Side-chain variants of a minibinder against an MPN domain-containing protein

Target, an MPN domain-containing protein from Enterobacterales: MSCNSLAGHVASREQRIIQMALCLLEKRVRKNARQFKTSEDTKSWLLLELSSLEREVFMVLYLDNQHRLIEKEVIALGGINSTEVHPREILKASLRHNAAAVILAHNHPSGCAEPSQADRHITDKLKGSLSQLDVRVLDHLVVGGAEVMSFAERGWL

Starting design, a 94-residue minibinder: SAEIESIAEDIKDFLRLAIMFAEDPKVKAGLQKVLANTDDYAASEEGVDRGIAALKKIKAMMKSKTLRVLTKVVIHLFRKAKKANERERRARNQ

In silico complex, binder last:
Amino acid sequence: MSCNSLAGHVASREQRIIQMALCLLEKRVRKNARQFKTSEDTKSWLLLELSSLEREVFMVLYLDNQHRLIEKEVIALGGINSTEVHPREILKASLRHNAAAVILAHNHPSGCAEPSQADRHITDKLKGSLSQLDVRVLDHLVVGGAEVMSFAERGWL
Amino acid sequence: SAEIESIAEDIKDFLRLAIMFAEDPKVKAGLQKVLANTDDYAASEEGVDRGIAALKKIKAMMKSKTLRVLTKVVIHLFRKAKKANERERRARNQ
């Protein structure tokens, strides 16, 4: 697992601290191979990755049968409503990574973690599409400020 | 236990990062106090609850979103320590 981030080539003091924290979390996950797959470890990782971003980012985490992270990919910038999320590209990436499951994630730069109707719509659409490949959508996590909302905890998945 | 000690060391690592980043002297001092007591906090279920409560009070004083996120990660690790303590208690009581 890489310590890379979505930040550019020149890191602010804030980005450097976030990057150091991500490295610590990665070392912890590698030491305990099964712990990254828990909901709390995923939320911690996503808070570190997404909470400071000023733009909406839609990200997919591709997971193996043991729910370990294979790869993360940014699918859309600018938000779900203003940037179309294409299920075909997620299906192709799921096959390319040999994924057994995915976690969907995005942020609200406003600081509000409450999902929109568009968020729910795209989640239902992706769940349907990915089920055709036996790829499970485990959760959709919405990051707002220091808060994370889980579709699964709400019973929507 | 080795699991609890490992989690406590992880907690200390994240607290050191938060202390390095913090600029408010009250916030920094509060985090340093939690760091100094981390082994004691992590050693029991009740200790973890006290550690989490202390962190929540400090978090309320934080203006930085980054600090609040780092603090939330530390709270998550304390919760893992609580679960580890619970497992050891149950193993003793069978």

The site is mostly helical. Binder helix 1 lies along the target's hydrophobic Ile17, Met20, Ala21, Leu24 and Leu25, which are flanked by Arg13 and Glu14 at one end and Arg28 and Lys31 at the other. Binder helix 4 covers target Leu47 and Leu48 and reaches Glu40, Asp41 and the segment from Gly145 to Glu147. All structures and binding effects described here are computed, and none is measured. Each step makes one mutation in the parent, the best binder design up to that point.

Step 1. Leucine in place of Phe14 leaves predicted affinity essentially unchanged, and the starting design remains the parent. From helix 1, both side chains rest against target Ala21, Leu24 and Leu25. This suggests that a sizeable aliphatic group can cover the hydrophobic patch about as well as an aromatic ring.

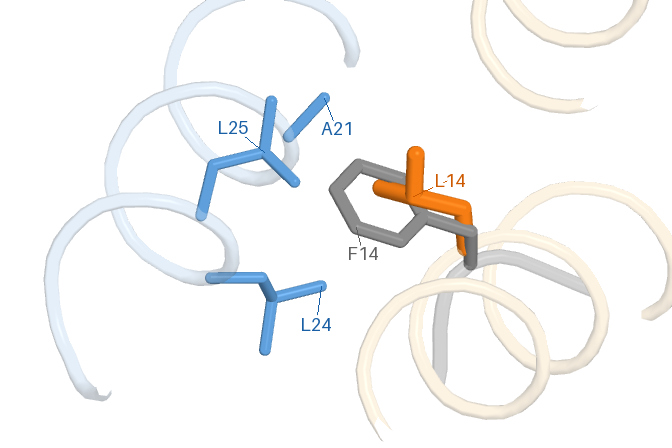
Leucine (orange) in place of binder Phe14 (gray), with target Ala21, Leu24 and Leu25 in blue. These views use one predicted model apiece and draw its polar contacts as dashes; the text goes by what most predictions agree on, which may be fewer bonds.

Step 2. Tryptophan in place of Leu17 is predicted to destabilize the complex severely. The leucine, on helix 1, fits against target Met20, Ala21 and Leu24, whereas the variant cannot be placed reliably on the target. The indole is probably too large for this space between helices.

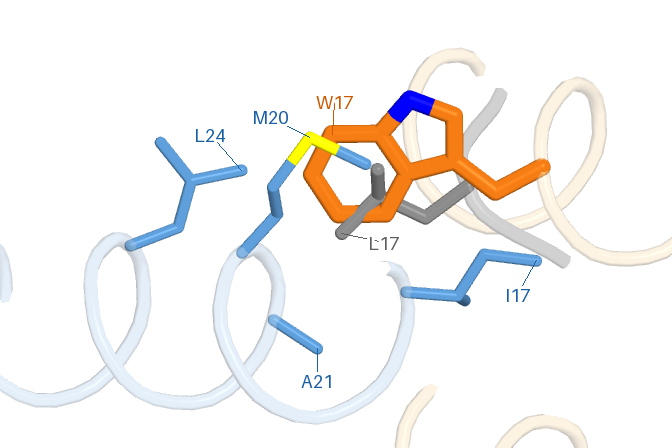
Tryptophan in place of binder Leu17, with target Ile17, Met20, Ala21 and Leu24.

Step 3. With tryptophan in place of Arg68, the design is a poorer predicted binder. The arginine, on helix 4, only grazes target Ala146, and the binding mode of the variant is uncertain. So slight an original contact does not explain the loss.

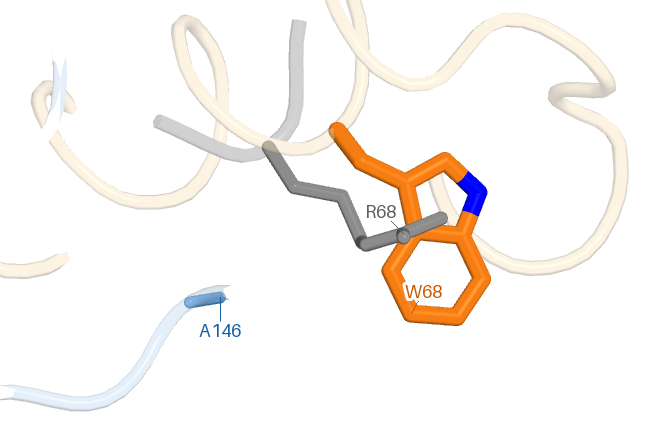
Tryptophan in place of binder Arg68, with target Ala146.

Step 4. Proline in place of Thr66 makes predicted affinity fall steeply. The threonine, on helix 4, lies against target Glu14 and Ile18 and hydrogen-bonds to the glutamate; the variant yields no dependable model of the complex. Proline lacks both the hydroxyl and a backbone amide hydrogen, so it may distort the helix as well as remove that bond.

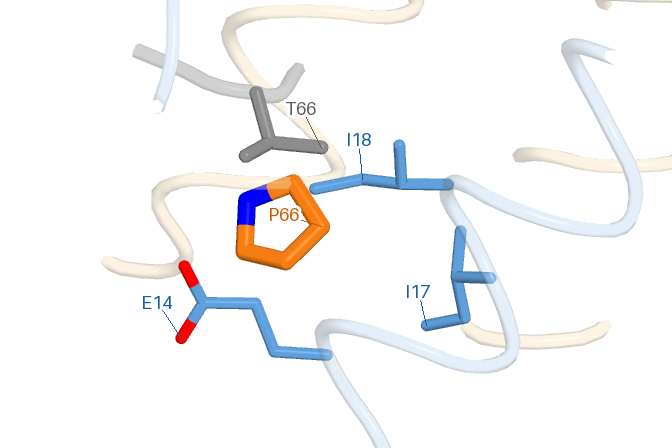
Proline in place of binder Thr66, with target Glu14, Ile17 and Ile18.

Step 5. Leucine in place of Lys65 is predicted to stabilize the complex greatly, and this variant becomes the parent. The lysine, on helix 4, touches target Ser51 and Gly145 and hydrogen-bonds to the Ser51 backbone; leucine keeps only the Gly145 contact. Elsewhere, binder Lys59 gains a salt bridge to target Glu147, and binder His76 meets target Lys43 and hydrogen-bonds to Ser44, while binder Thr66 loses its hydrogen bond to target Glu14. The gain may come from avoiding the cost of partly burying a charge, from the adjusted contacts, or from both.

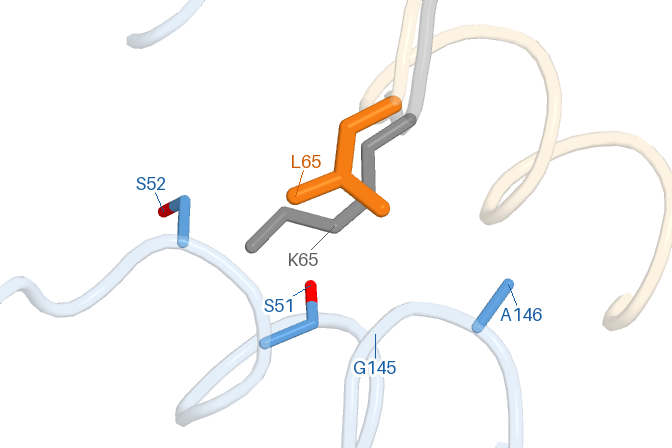
Leucine in place of binder Lys65, with target Ser51, Ser52, Gly145 and Ala146.

Step 6. Serine in place of Lys80 gives a better predicted binder and is carried forward. The lysine, on helix 4, contacts target Glu40 and forms a salt bridge with Asp41, but also sits close to the positive Arg28. Serine only brushes target Arg28 and Glu40. Relief of the charge repulsion plausibly outweighs the lost salt bridge.

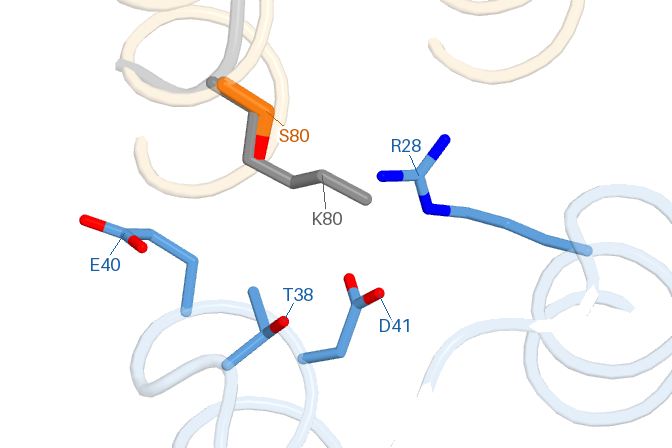
Serine in place of binder Lys80, with target Arg28, Thr38, Glu40 and Asp41.

Step 7. With valine in place of Leu70, predicted affinity falls. Leucine reaches from helix 4 to target Ile17, whereas the shorter valine scarcely meets Ile17 or Ala21. New contacts elsewhere, including a salt bridge from binder Asp13 to target Lys27, do not appear to compensate. Looser packing and valine's lower helix propensity are likely causes.

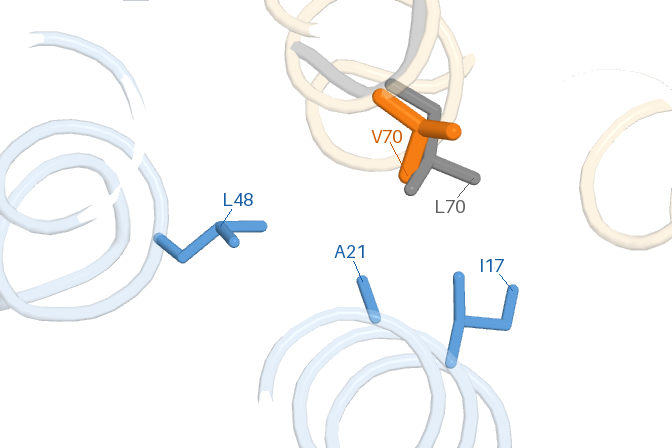
Valine in place of binder Leu70, with target Ile17, Ala21 and Leu48.

Step 8. Tyrosine in place of Leu77 is predicted to destabilize the complex. Either side chain at this helix 4 position leans on target Arg28, so the contacts offer no explanation. The larger ring may simply be harder to accommodate.

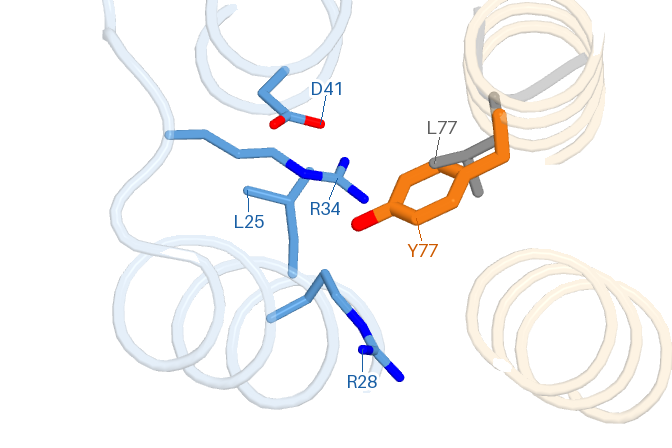
Tyrosine in place of binder Leu77, with target Leu25, Arg28, Arg34 and Asp41.

Step 9. Serine in place of Phe14 gives a much poorer predicted binder. Phenylalanine covers target Ala21, Leu24 and Leu25, while no trustworthy bound arrangement emerges with serine. Given that leucine is tolerated, the position appears to need hydrophobic bulk, which a small polar residue cannot supply.

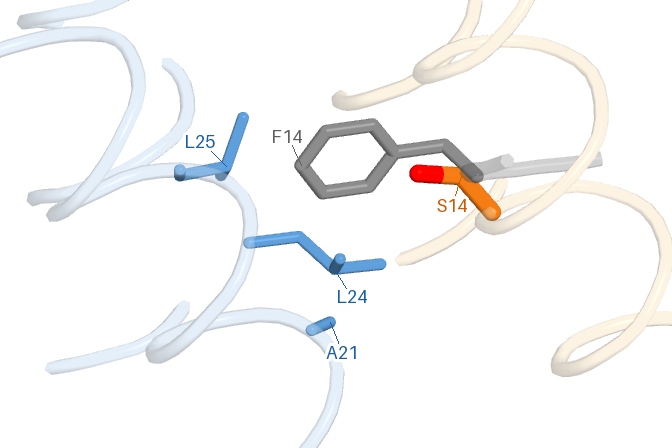
Serine in place of binder Phe14, with target Ala21, Leu24 and Leu25.

Step 10. Valine in place of Ile7 has no appreciable effect on predicted affinity, and the parent is retained. Both residues, on helix 1, make only glancing contact with target Arg28. The methyl group that distinguishes them presumably adds little to the interface.

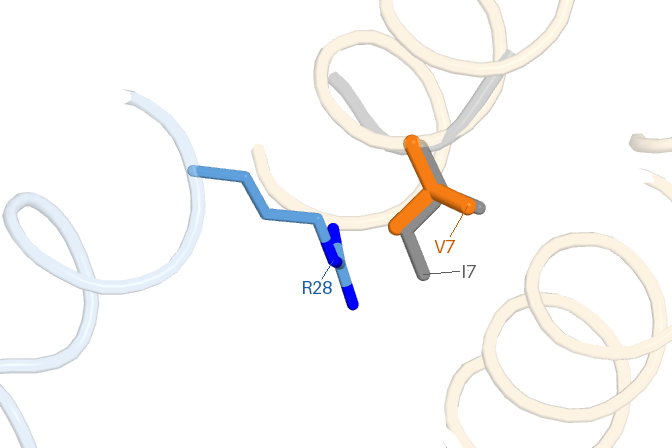
Valine in place of binder Ile7, with target Arg28.

Step 11. Arginine in place of Lys72 lowers predicted affinity. Both side chains extend from helix 4 across target Leu47 and form a salt bridge with Glu147. Binder His76, one turn away, switches its hydrogen bond from target Ser44 to Glu40. The bulkier guanidinium group may disturb the local fit, although the residue's own contacts reveal no penalty.

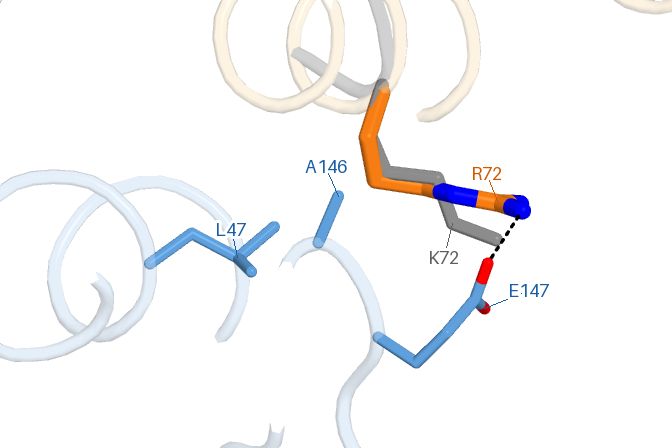
Arginine in place of binder Lys72, with target Leu47, Ala146 and Glu147.

Step 12. Arginine in place of Thr66 yields a poorer predicted binder. It keeps the threonine's contact with target Ile18 and adds a hydrogen bond to Ser52. Other binder residues gain packing around target Ile17 and Ile18, but binder Asp10 no longer packs against target Arg28, and binder Asp13 and Leu17 leave target Leu24. The long side chain may tilt the binder away from that end of the site.

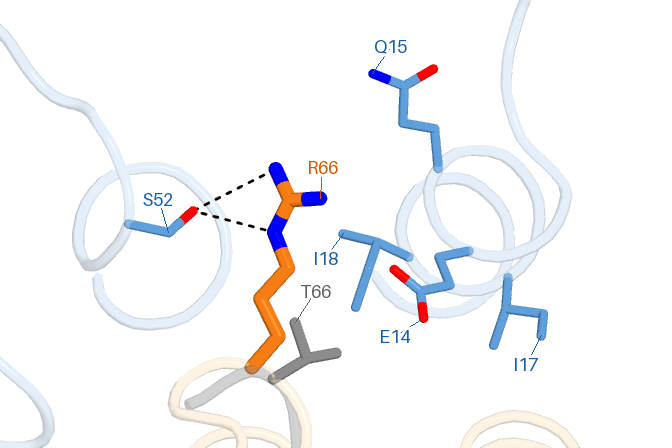
Arginine in place of binder Thr66, with target Glu14, Gln15, Ile17, Ile18 and Ser52.

Step 13. Threonine in place of Asp13 is predicted to destabilize the complex strongly. The aspartate, on helix 1, lies against target Leu24, which threonine hardly reaches. Binder Asp10, Leu17 and Met20 also lose their packing against target Arg28, Leu24 and Met20, respectively, although binder Val73 picks up target Leu25. This spread of losses suggests that the β-branched residue alters the shape or seating of helix 1.

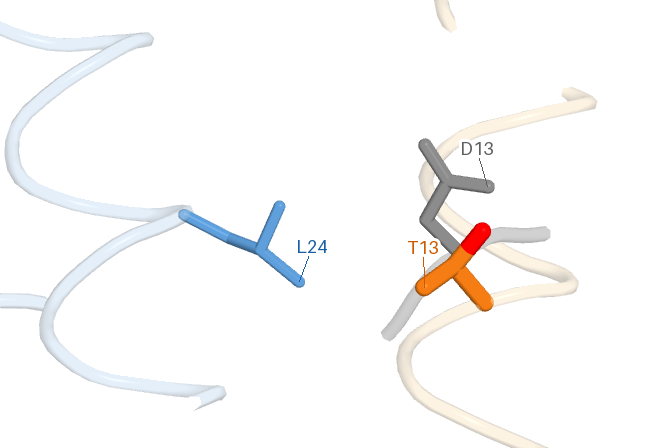
Threonine in place of binder Asp13, with target Leu24.

Step 14. With glutamine in place of Phe21, predicted affinity holds about level, and the mutation is not kept. Phenylalanine, near the end of helix 1, contacts target Arg13, Glu14 and Ile17, and its backbone hydrogen-bonds to Arg13. Glutamine exchanges these interactions for a hydrogen bond to target Glu14, with some repacking nearby. The changes may offset each other, or the ring may contribute little.

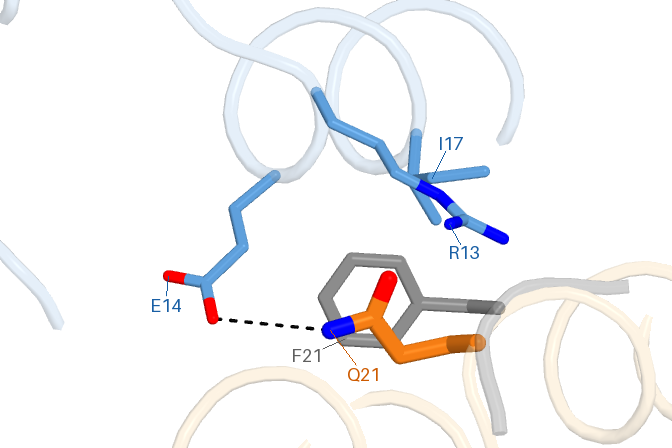
Glutamine in place of binder Phe21, with target Arg13, Glu14 and Ile17.

Step 15. Alanine in place of Phe21 gives a predicted binder comparable to the parent, which stays as it is. Of the phenylalanine's contacts only that with target Ile17 survives, and binder Leu70 loses touch with the same residue. Together with step 14, this implies that the ring is dispensable despite its broad contact.

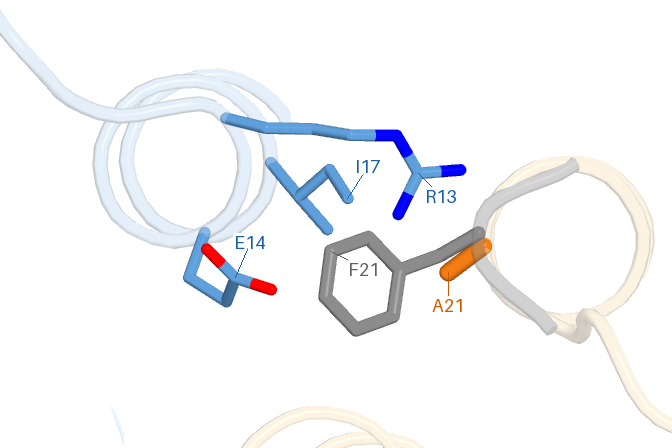
Alanine in place of binder Phe21, with target Arg13, Glu14 and Ile17.

Step 16. Glutamine in place of Asp10 is predicted to be roughly neutral and is not carried forward. The aspartate, on helix 1, forms salt bridges with target Arg28 and Lys31. Glutamine gives these up but still lies against Arg28 and hydrogen-bonds to it. Surface ion pairs compete with hydration, which may be why a neutral polar partner serves as well.

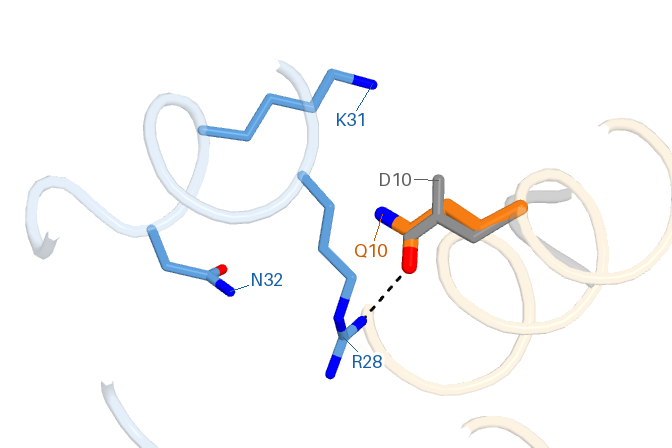
Glutamine in place of binder Asp10, with target Arg28, Lys31 and Asn32.

Step 17. Tyrosine in place of Phe14 makes little difference to predicted affinity, so phenylalanine stays. The ring still covers target Ala21 and Leu24, and it trades packing against Leu25 for hydrogen bonds to the backbone of Ala21 and Leu25. As in steps 1 and 9, nonpolar bulk seems to be what matters.

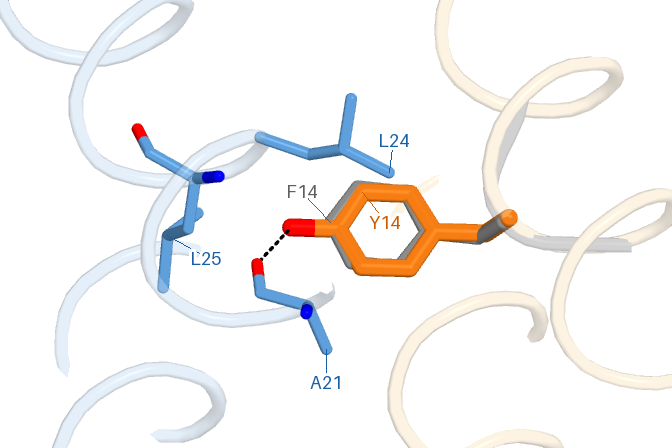
Tyrosine in place of binder Phe14, with target Ala21, Leu24 and Leu25.

Step 18. With glutamine in place of Lys72, predicted affinity rises, and the mutation is kept. Glutamine preserves the contact with target Leu47 but loses the salt bridge to Glu147. Binder Lys59 gains a hydrogen bond to the backbone of target Ala146 and binder Thr66 meets target Glu14, although binder Arg79 comes near the like-charged target Lys43. Since Lys59 also pairs with Glu147, a positive charge at binder position 72 may be redundant, which is compatible with the arginine result.

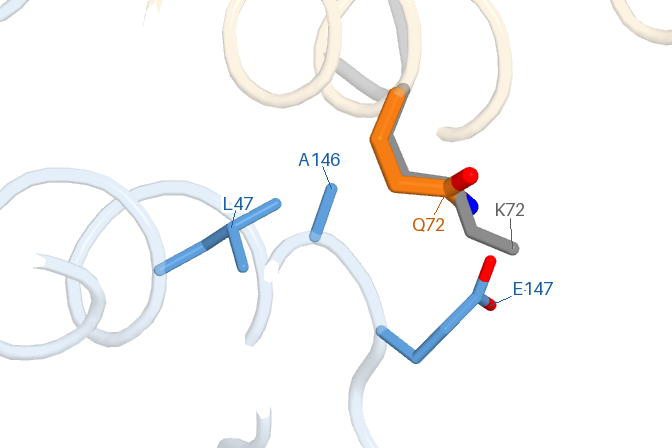
Glutamine in place of binder Lys72, with target Leu47, Ala146 and Glu147.

The best design overall is that of step 18, with leucine in place of Lys65, glutamine in place of Lys72 and serine in place of Lys80. It is a far better predicted binder than the starting design, and its interface is modelled with confidence.

Final design: SAEIESIAEDIKDFLRLAIMFAEDPKVKAGLQKVLANTDDYAASEEGVDRGIAALKKIKAMMKSLTLRVLTQVVIHLFRSAKKANERERRARNQ

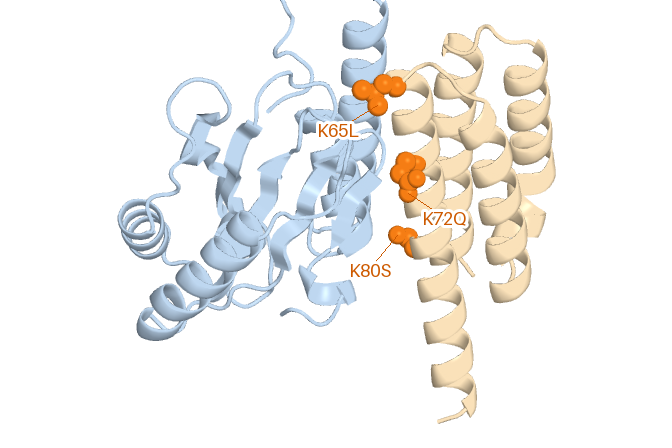
The final complex, with the target in pale blue, the binder in pale orange and the side chains that differ from the start (Leu65, Gln72 and Ser80) as orange spheres.

Against this target, the predictions favor well-fitted hydrophobic side chains along the helical face from Ile17 to Leu25. On binder helix 1, position 14 needs a large, mostly nonpolar residue, with phenylalanine, leucine and tyrosine about equal and serine far poorer. Leucine is much preferred to tryptophan at position 17, as is aspartate to threonine at position 13. The flanking positions 7, 10 and 21 accept the substitutions tried.

On binder helix 4, the predictions favor leucine at positions 65, 70 and 77, facing target Gly145, Ile17 and Arg28, and threonine at position 66. Binder Val69, Val73 and His76 also line the modelled interface but are not varied. Residues to avoid are proline or arginine at 66, tryptophan at 68, valine at 70, arginine at 72 and tyrosine at 77. Uncharged residues are favored over lysine at 65, 72 and 80, even at the price of a hydrogen bond or salt bridge: a nonpolar one beside target Gly145, a neutral polar one over Leu47, and a small one near Arg28.